# Designing an antibody Fv against a putative plasmid stabilization system protein from Nostocales

Target sequence: MEYHIDLKSCAERDLGKLAQAIKGAVGVVINSLKKNPRPLGVKKLYHNQDLYRVRVKDHRIIYKINDLSHEVLIVTIGPRNKVYRNI

Starting heavy (HC) and light (LC) chains, each numbered sequentially: VH: EVQLVESGGGLVQPGRSLKLSCLASGSLFNVKVMKWIRQAPGKGLEWVASIIIDSGSTYYADTVKGRFTISRDNARNTLYLQMTSLRSEDTALYYCAATAIGGSGRVSEFWGPGTVVTVSS VL: EIVLTQSPTTMAASPGEKVTLNCLASSSIYGITWYQQKSGASPKLWIYGFNNLASGVPNRFSGSGSGTSYSLAISSMEAEDVATYYCLHVDSSSGYTFGAGTKLELK

The predicted pose of the binder on its target:
């Protein structure tokens, strides 16, 4: 089953601010979550939250998975030292 | 609040066809997925098929793939399950279910009372 | 394909007892969904995601687990908790997989 990808407004802004090279790599990874929302190397953040993290170079994509509705919500995108700030 | 009512179940012979309907009413705005789930007498739950509301994409359990078709009529707020080449193993109570996500991300799921399908010679 | 094994098949508990129902996955997964079904009624979503109780579910219910081992707990059994409980795993490749259920009875 494929998942529908949606982005929070802040994640859309995060994506728009990325340098072109990293933006392309991030976009490929986000699109791949449609077929596999839990790829190899994914990390679940906090056992009491539905948050997940994948790496793209020195950046992270933070997202939620809703299996019952088949949705992935991209919450924030950014460098390792910044991306966890407001989650 | 979503209300679901299934209909179209009945007694049919093996190899025949049957079309189930599920009428949805209430606040459908947040419904993201609709599903058919079945339960054989005295048995557990088994997923049959799903339709993603936004994309219209459909998915099927391996046990029904190629024989069953899920579809939706948006104008009538009705979910369908077209069943062909029916087998005795398809005998079950068929539930319609709808999964909704509210603005806070809170999940709600609504189920109908089900419609009985009996496949017997 | 993930197989979910629920144990015990049947359990009885007295009012006030702590109850734990188990769901074992055939390989590591990231979480489980639980349904409650009372005799003669449609299933109800009970626990989803990271221990989120569905609307109307009493706070005496909780979910826990990681890897292959998951459980639903009732801190203090009540008569209204008599039901069959199903665990569910949703996978992008194989769809929805239910366990066979645990029937919880009043002792």
């Amino acid at each position: 089953m494929e998942y529908h990808i949606d982005l929070k407004s802040c994640a859309e802004r995060d994506l728009g601010k990325l340098a072109q090279a990293i933006k392309g790599a991030v976009g490929v990874v986000i699109n791949s979550l449609k077929k596999n929302p839990r790829p190899l190397g994914v990390k679940k953040l906090y056992h009491n939250q539905d948050l997940y993290r994948v790496r793209v170079k020195d950046h992270r994509i933070i997202y939620k998975i809703n299996d019952l509705s088949h949705e992935v919500l991209i919450v924030t995108i950014g460098p390792r030292n910044k991306v966890y700030r407001n989650i | 609040e979503v209300q679901l009512v299934e209909s179209g179940g009945g007694l049919v012979q093996p190899g025949r066809s049957l079309k189930l309907s599920c009428l949805a009413s209430g606040s459908l705005f947040n419904v993201k997925v609709m599903k058919w789930i079945r339960q054989a007498p005295g048995k557990g739950l088994e997923w049959v098929a799903s339709i993603i509301i936004d994309s219209g994409s459909t998915y099927y359990a391996d046990t029904v793939k190629g024989r069953f078709t899920i579809s939706r009529d948006n104008a009538r707020n009705t979910l369908y399950l077209q069943m062909t080449s029916l087998r005795s193993e398809d005998t079950a109570l068929y539930y319609c279910a709808a999964t909704a996500i509210g603005g806070s991300g809170r999940v709600s799921e609504f189920w109908g009372p089900g419609t009985v399908v009996t496949v017997s010679s | 394909e993930i197989v979910l094994t629920q144990s015990p098949t049947t359990m009885a508990a007295s009012p006030g007892e702590k109850v734990t129902l188990n769901c074992l996955a055939s390989s590591s997964i990231y979480g489980i969904t639980w349904y409650q079904q009372k005799s003669g009624a449609s299933p109800k979503l009970w626990i989803y995601g990271f221990n989120n109780l569905a609307s109307g579910v009493p706070n005496r219910f909780s979910g826990s687990g990681s890897g292959t081992s998951y459980s639903l707990a009732i801190s203090s059994m009540e008569a209204e908790d008599v039901a069959t409980y199903y665990c569910l795993h949703v996978d992008s490749s194989s769809g929805y997989t239910f366990g066979a259920g645990t029937k919880l009875e009043l002792k």

All structures and binding outcomes here are computed predictions, not laboratory measurements.

## Trial 1

What is the net effect on binding of changing HC isoleucine 52 to valine and LC valine 90 to isoleucine?

A predicted gain, and both edits enter the parent sequence, on which the next trial builds. The longer LC Ile90 keeps its contact with target Asp67 and reaches Leu68, which HC Val107 now also meets. The shorter HC Val52 largely withdraws from target His70. Better burial of the hydrophobic leucine is a plausible cause, though neither edit is tested alone.

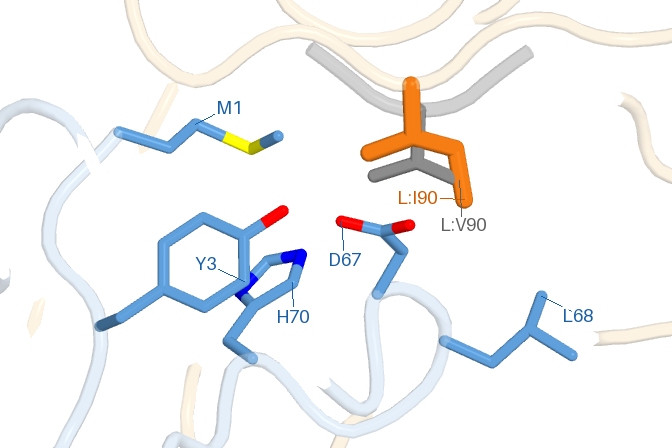
LC valine 90 to isoleucine near target Asp67, Leu68 and His70, with the old side chain gray, the new one orange and target residues blue. Dashes in these pictures mark polar contacts in a single prediction; only those that persist from model to model count as bonds in the text.

## Trial 2

What does changing HC lysine 35 to phenylalanine and LC tyrosine 48 to methionine do to the strength of the complex?

It greatly weakens the predicted complex, so the parent sequence stays. There, LC Tyr48 rests against target Leu68 and HC Lys35 grazes it. The variant cannot be placed reliably, so disruption around that leucine is only an inference.

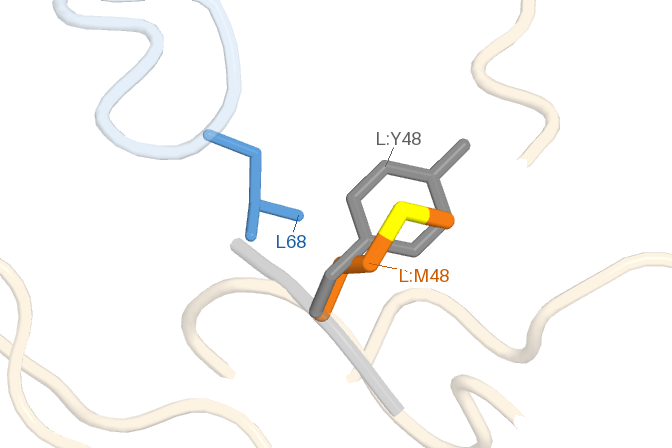
LC tyrosine 48 to methionine beside target Leu68, overlaid on the parent's pose.

## Trial 3

Is it true that changing HC threonine 99 to histidine and LC asparagine 52 to leucine makes binding poorer?

Yes, predicted binding is far poorer, and both edits are dropped. HC Thr99 lies against target Leu68, while LC Asn52 only skims target Asp50. A histidine ring may crowd the leucine, but no dependable structure emerges to show this.

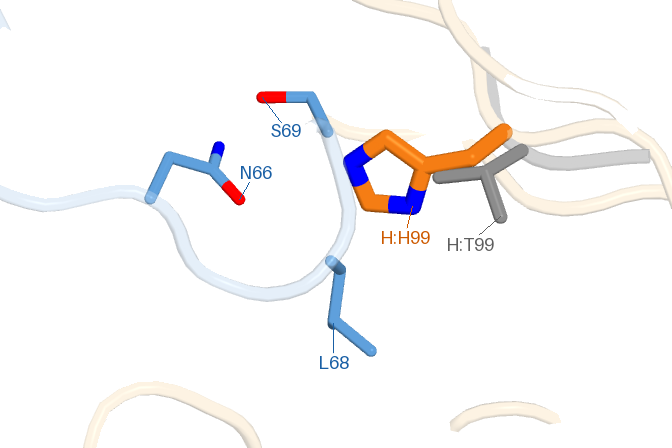
HC threonine 99 to histidine near target Asn66, Leu68 and Ser69.

## Trial 4

Does changing HC lysine 32 to tyrosine and LC isoleucine 90 to tyrosine give a tighter hold on the target?

Seemingly not; the modelled grip loosens sharply, and the parent sequence stands. HC Lys32 contacts target Ser69, and LC Ile90 contacts target Asp67 and Leu68. Aromatic rings may be too bulky beside this loop, although the variant's placement is uncertain.

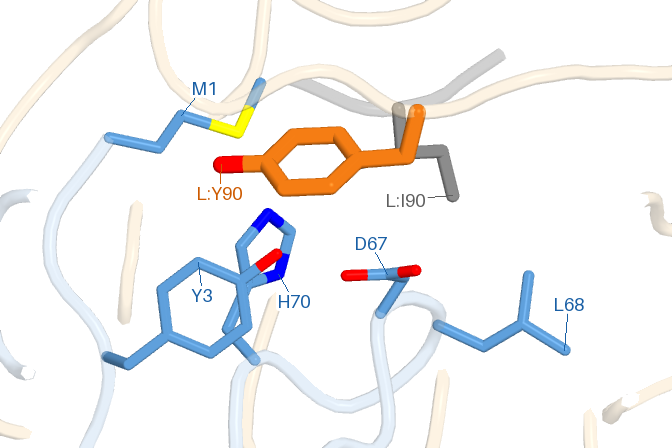
LC isoleucine 90 to tyrosine near target Asp67, Leu68 and His70.

## Trial 5

What is the net effect of changing HC valine 107 to threonine and LC isoleucine 90 to valine?

A large predicted loss in binding, so neither edit stays. Both parent residues touch target Leu68, and the variant has no trustworthy pose. Threonine swaps a methyl for a hydroxyl and valine removes a carbon, so together they probably thin the leucine's hydrophobic cover.

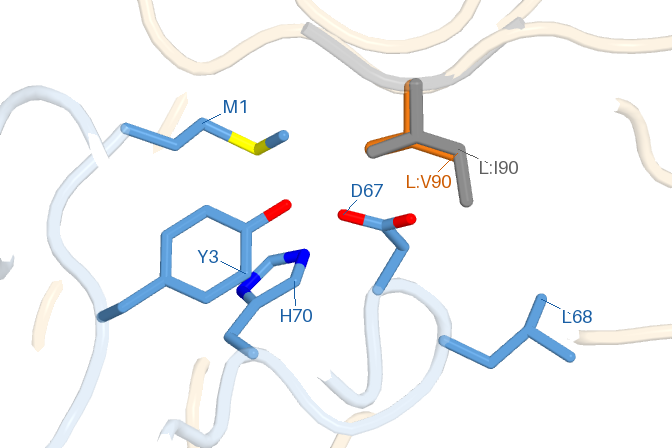
LC isoleucine 90 to valine near target Asp67 and Leu68, overlaid on the parent's pose.

## Trial 6

What does HC tyrosine 59 to arginine do to the strength of the complex?

It strengthens the predicted complex and is carried forward. Arginine keeps the contact with target Met1 but loses tyrosine's hydrogen bond to the target's Glu2 backbone. HC Ser50, Val52 and Ser57 now gather against that methionine, while LC Ser92 and Tyr96 release it, the latter also losing a hydrogen bond to target His70. The new packing may outweigh the lost bonds.

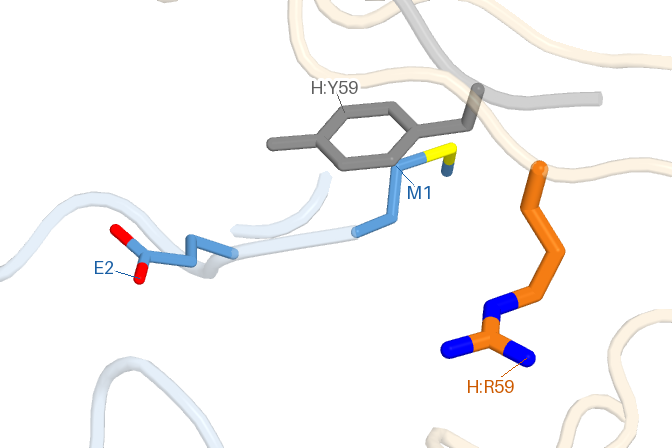
HC tyrosine 59 to arginine beside target Met1 and Glu2.

## Trial 7

Would a colleague be justified in expecting poorer binding from HC isoleucine 101 to glycine with LC phenylalanine 50 to leucine?

Yes, computed binding falls steeply, and the parent sequence is retained. HC Ile101 touches target Ser69, while LC Phe50 meets target His47 and Asn48 and hydrogen-bonds through its backbone to target Asp50. Glycine may make the HC loop too flexible, but without a credible pose the cause remains open.

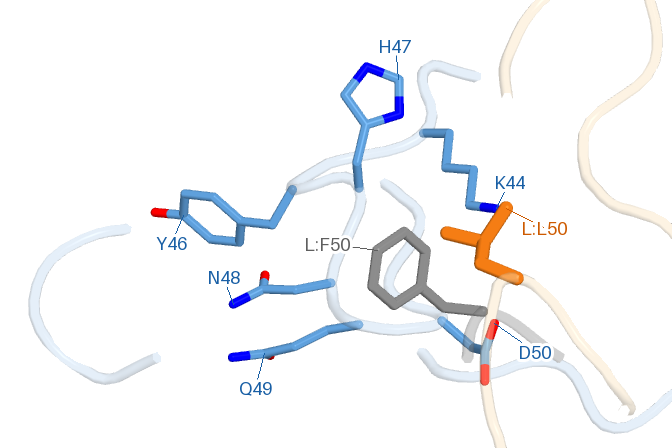
LC phenylalanine 50 to leucine near target His47, Asn48 and Asp50, overlaid on the parent's pose.

## Trial 8

Does the binder hold on more tightly after changing HC isoleucine 101 to valine and LC glycine 31 to aspartate?

Seemingly yes, by prediction, and both edits are kept. HC Val101 retains only a faint contact with target Ser69. LC Asp31 brings negative charge near target Asp50 and Asp67, where glycine had no steady contact, and LC Phe50 leaves target Asn48. These changes do not explain the gain.

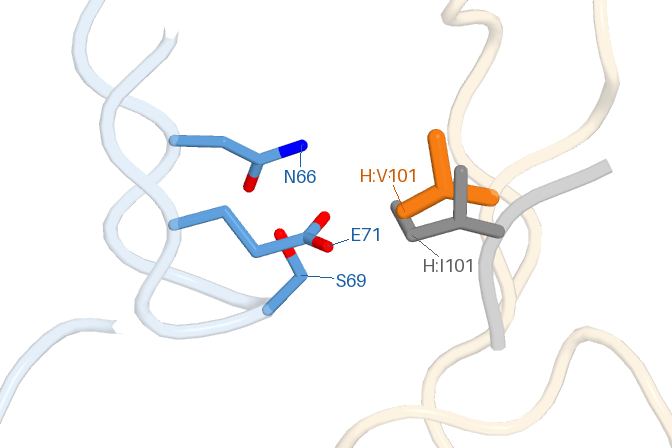
HC isoleucine 101 to valine near target Asn66, Ser69 and Glu71.

## Trial 9

What is the net effect on binding of HC serine 50 to arginine?

A predicted loss, so serine stays. HC Arg50 touches target His70, and both it and HC Arg59 form salt bridges with target Glu2. However, HC positions 50, 52 and 57 all leave target Met1, and HC Ser57 loses its hydrogen bond to the target's Glu2 backbone. The charge pairs apparently fail to repay those losses.

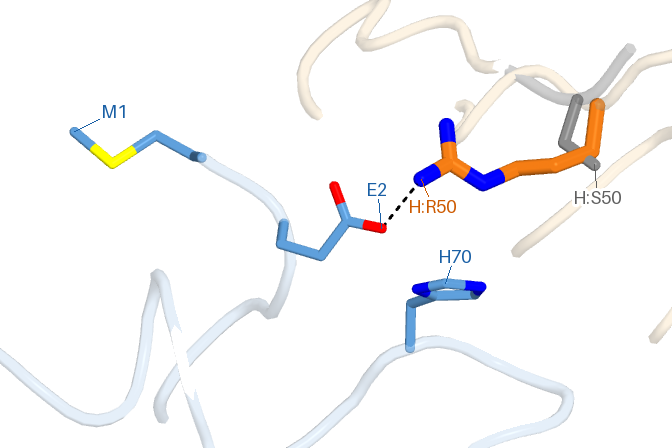
HC serine 50 to arginine near target Met1, Glu2 and His70.

## Trial 10

What does changing HC glutamate 109 to lysine and LC phenylalanine 50 to isoleucine do to the complex?

It severely weakens modelled binding, and both edits are discarded. HC Glu109 brushes target Leu68, and LC Phe50 leans on target His47. The variant has no reliable binding geometry, and the charge reversal, the reshaped LC side chain or both could be responsible.

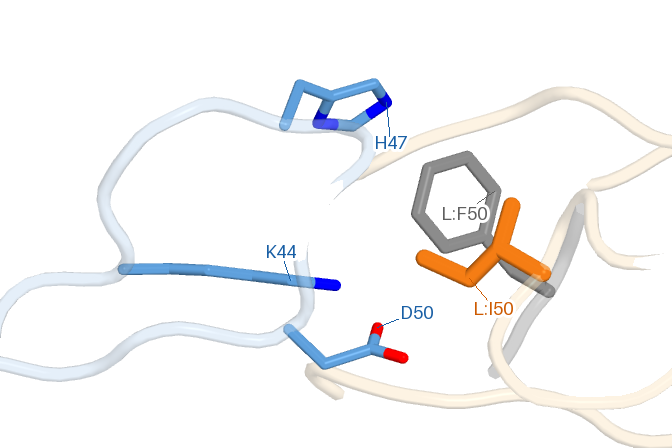
LC phenylalanine 50 to isoleucine near target Lys44, His47 and Asp50, overlaid on the parent's pose.

## Trial 11

Is it true that LC aspartate 31 to alanine with LC phenylalanine 50 to valine gives poorer binding?

No, predicted binding is stronger, and both edits join the parent sequence. LC Ala31 removes the charge near target Asp50 and Asp67, while LC Val50 gives up target His47 and just reaches Lys44. Relief of repulsion is a doubtful explanation, since the same aspartate arrived with a gain in trial 8.

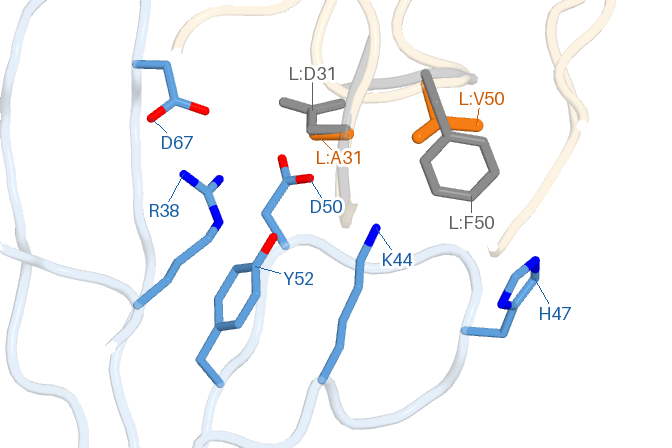
LC aspartate 31 to alanine and phenylalanine 50 to valine near target Lys44, His47, Asp50 and Asp67.

## Trial 12

Does changing HC serine 57 to tyrosine and LC isoleucine 90 to glutamine tighten the hold?

Seemingly not; the predicted grip is much looser, and neither edit is kept. LC Gln90 hydrogen-bonds to the target's His70 and Asp67 backbone but abandons Leu68. HC Tyr57 touches target Met1 and Glu2 without serine's hydrogen bond, and HC Ser50, Val52 and Arg59 lose the methionine. Again, polar gains seem not to replace hydrophobic packing.

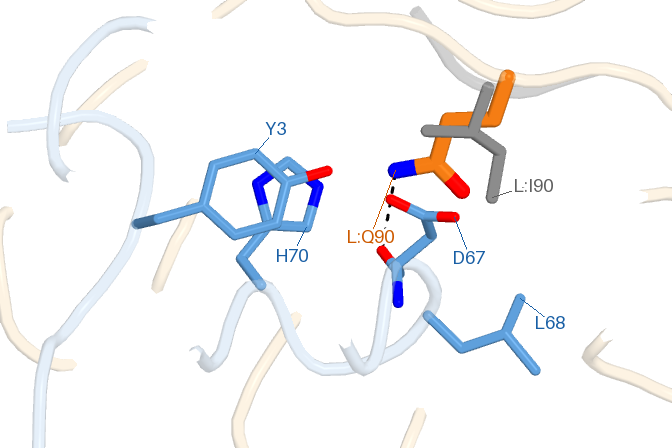
LC isoleucine 90 to glutamine near target Asp67, Leu68 and His70.

## Trial 13

What is the net effect of changing HC serine 50 to glycine and LC alanine 31 to aspartate?

A gain in predicted binding, and both edits are adopted. HC Gly50 scarcely reaches target Met1, which gains HC Val33 as a partner and loses HC Ser57. LC Tyr96 settles against target His70. Since LC Asp31 restores a like charge near target Asp67, the repacking may be what helps, but the edits are not separated.

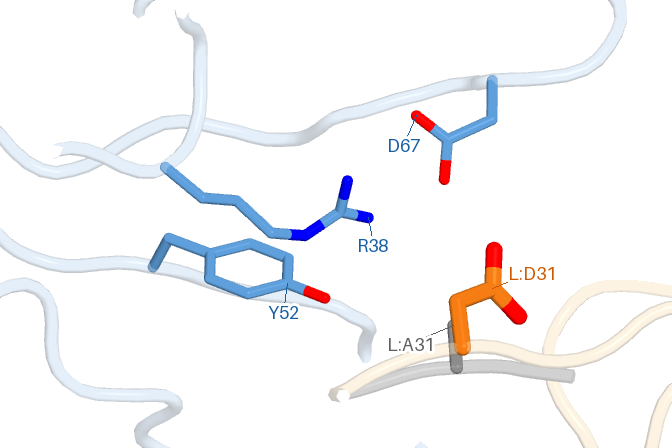
LC alanine 31 to aspartate near target Arg38, Tyr52 and Asp67.

## Trial 14

What does changing HC glycine 50 to serine and LC tyrosine 30 to glutamate do to the complex?

It weakens predicted binding greatly, leaving the parent sequence unchanged. LC Glu30 still meets target Arg38, Lys44 and Tyr52, but loses tyrosine's packing against target Val42 and the hydrogen bond to that residue's backbone. No salt bridge appears despite the basic neighbours. HC Ser50 restores the earlier arrangement around target Met1, so both edits may contribute.

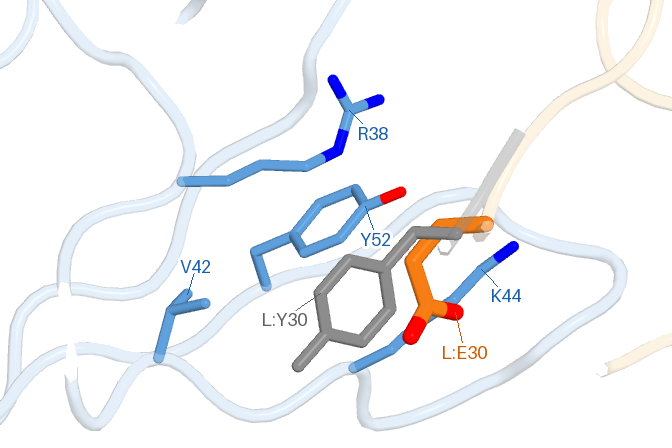
LC tyrosine 30 to glutamate near target Arg38, Val42, Lys44 and Tyr52.

## Trial 15

Is binding poorer after changing HC serine 57 to valine and LC isoleucine 90 to proline?

Yes, far poorer in the prediction, and both edits are rejected. Valine lacks the hydroxyl that HC Ser57 can offer the target's Glu2 backbone, and proline may distort the LC loop facing target Asp67 and Leu68. No convincing pose is available to check either idea.

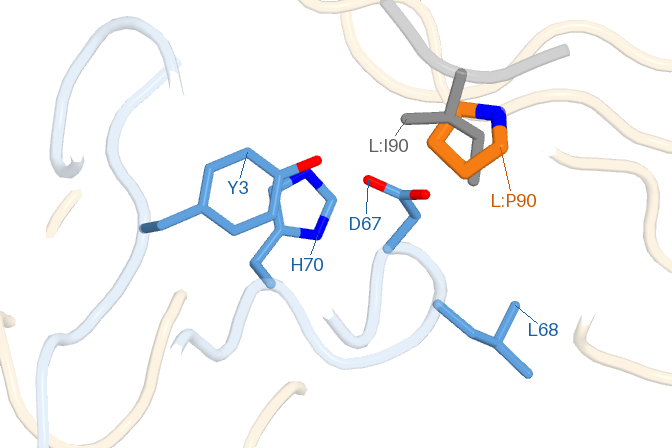
LC isoleucine 90 to proline near target Asp67, Leu68 and His70.

## What does this target want from a binder?

The best design comes from trial 13 and is predicted to bind far better than the start. It carries HC Gly50, Val52, Arg59 and Val101, with LC Asp31, Val50 and Ile90.

Final sequence: VH: EVQLVESGGGLVQPGRSLKLSCLASGSLFNVKVMKWIRQAPGKGLEWVAGIVIDSGSTRYADTVKGRFTISRDNARNTLYLQMTSLRSEDTALYYCAATAVGGSGRVSEFWGPGTVVTVSS VL: EIVLTQSPTTMAASPGEKVTLNCLASSSIYDITWYQQKSGASPKLWIYGVNNLASGVPNRFSGSGSGTSYSLAISSMEAEDVATYYCLHIDSSSGYTFGAGTKLELK

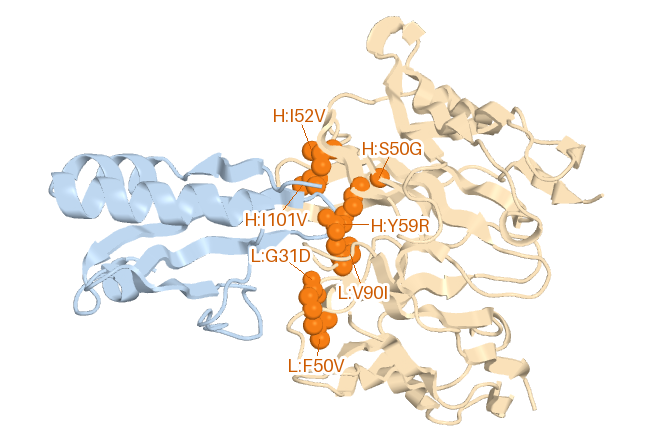
The final complex, with the target pale blue, the binder pale orange and side chains that differ from the start as orange spheres.

The predictions favor a snug, largely hydrophobic surround for target Leu68, formed by HC Thr99 and Val107 with LC Thr33, Leu45, Tyr48 and Ile90. They favor enclosing target Met1 with HC Val33, Val52 and Arg59, while keeping HC position 50 small and HC Ser57 bonded to the target's Glu2 backbone. Aromatic LC Tyr30 spans target Arg38, Val42, Lys44 and Tyr52, and positive HC Lys32 pairs with target Glu71.

They disfavor added bulk or polarity around target Leu68, and trading packing for salt bridges or hydrogen bonds. Most edits come in pairs, so preferences at single positions remain tentative, especially at LC positions 31 and 50.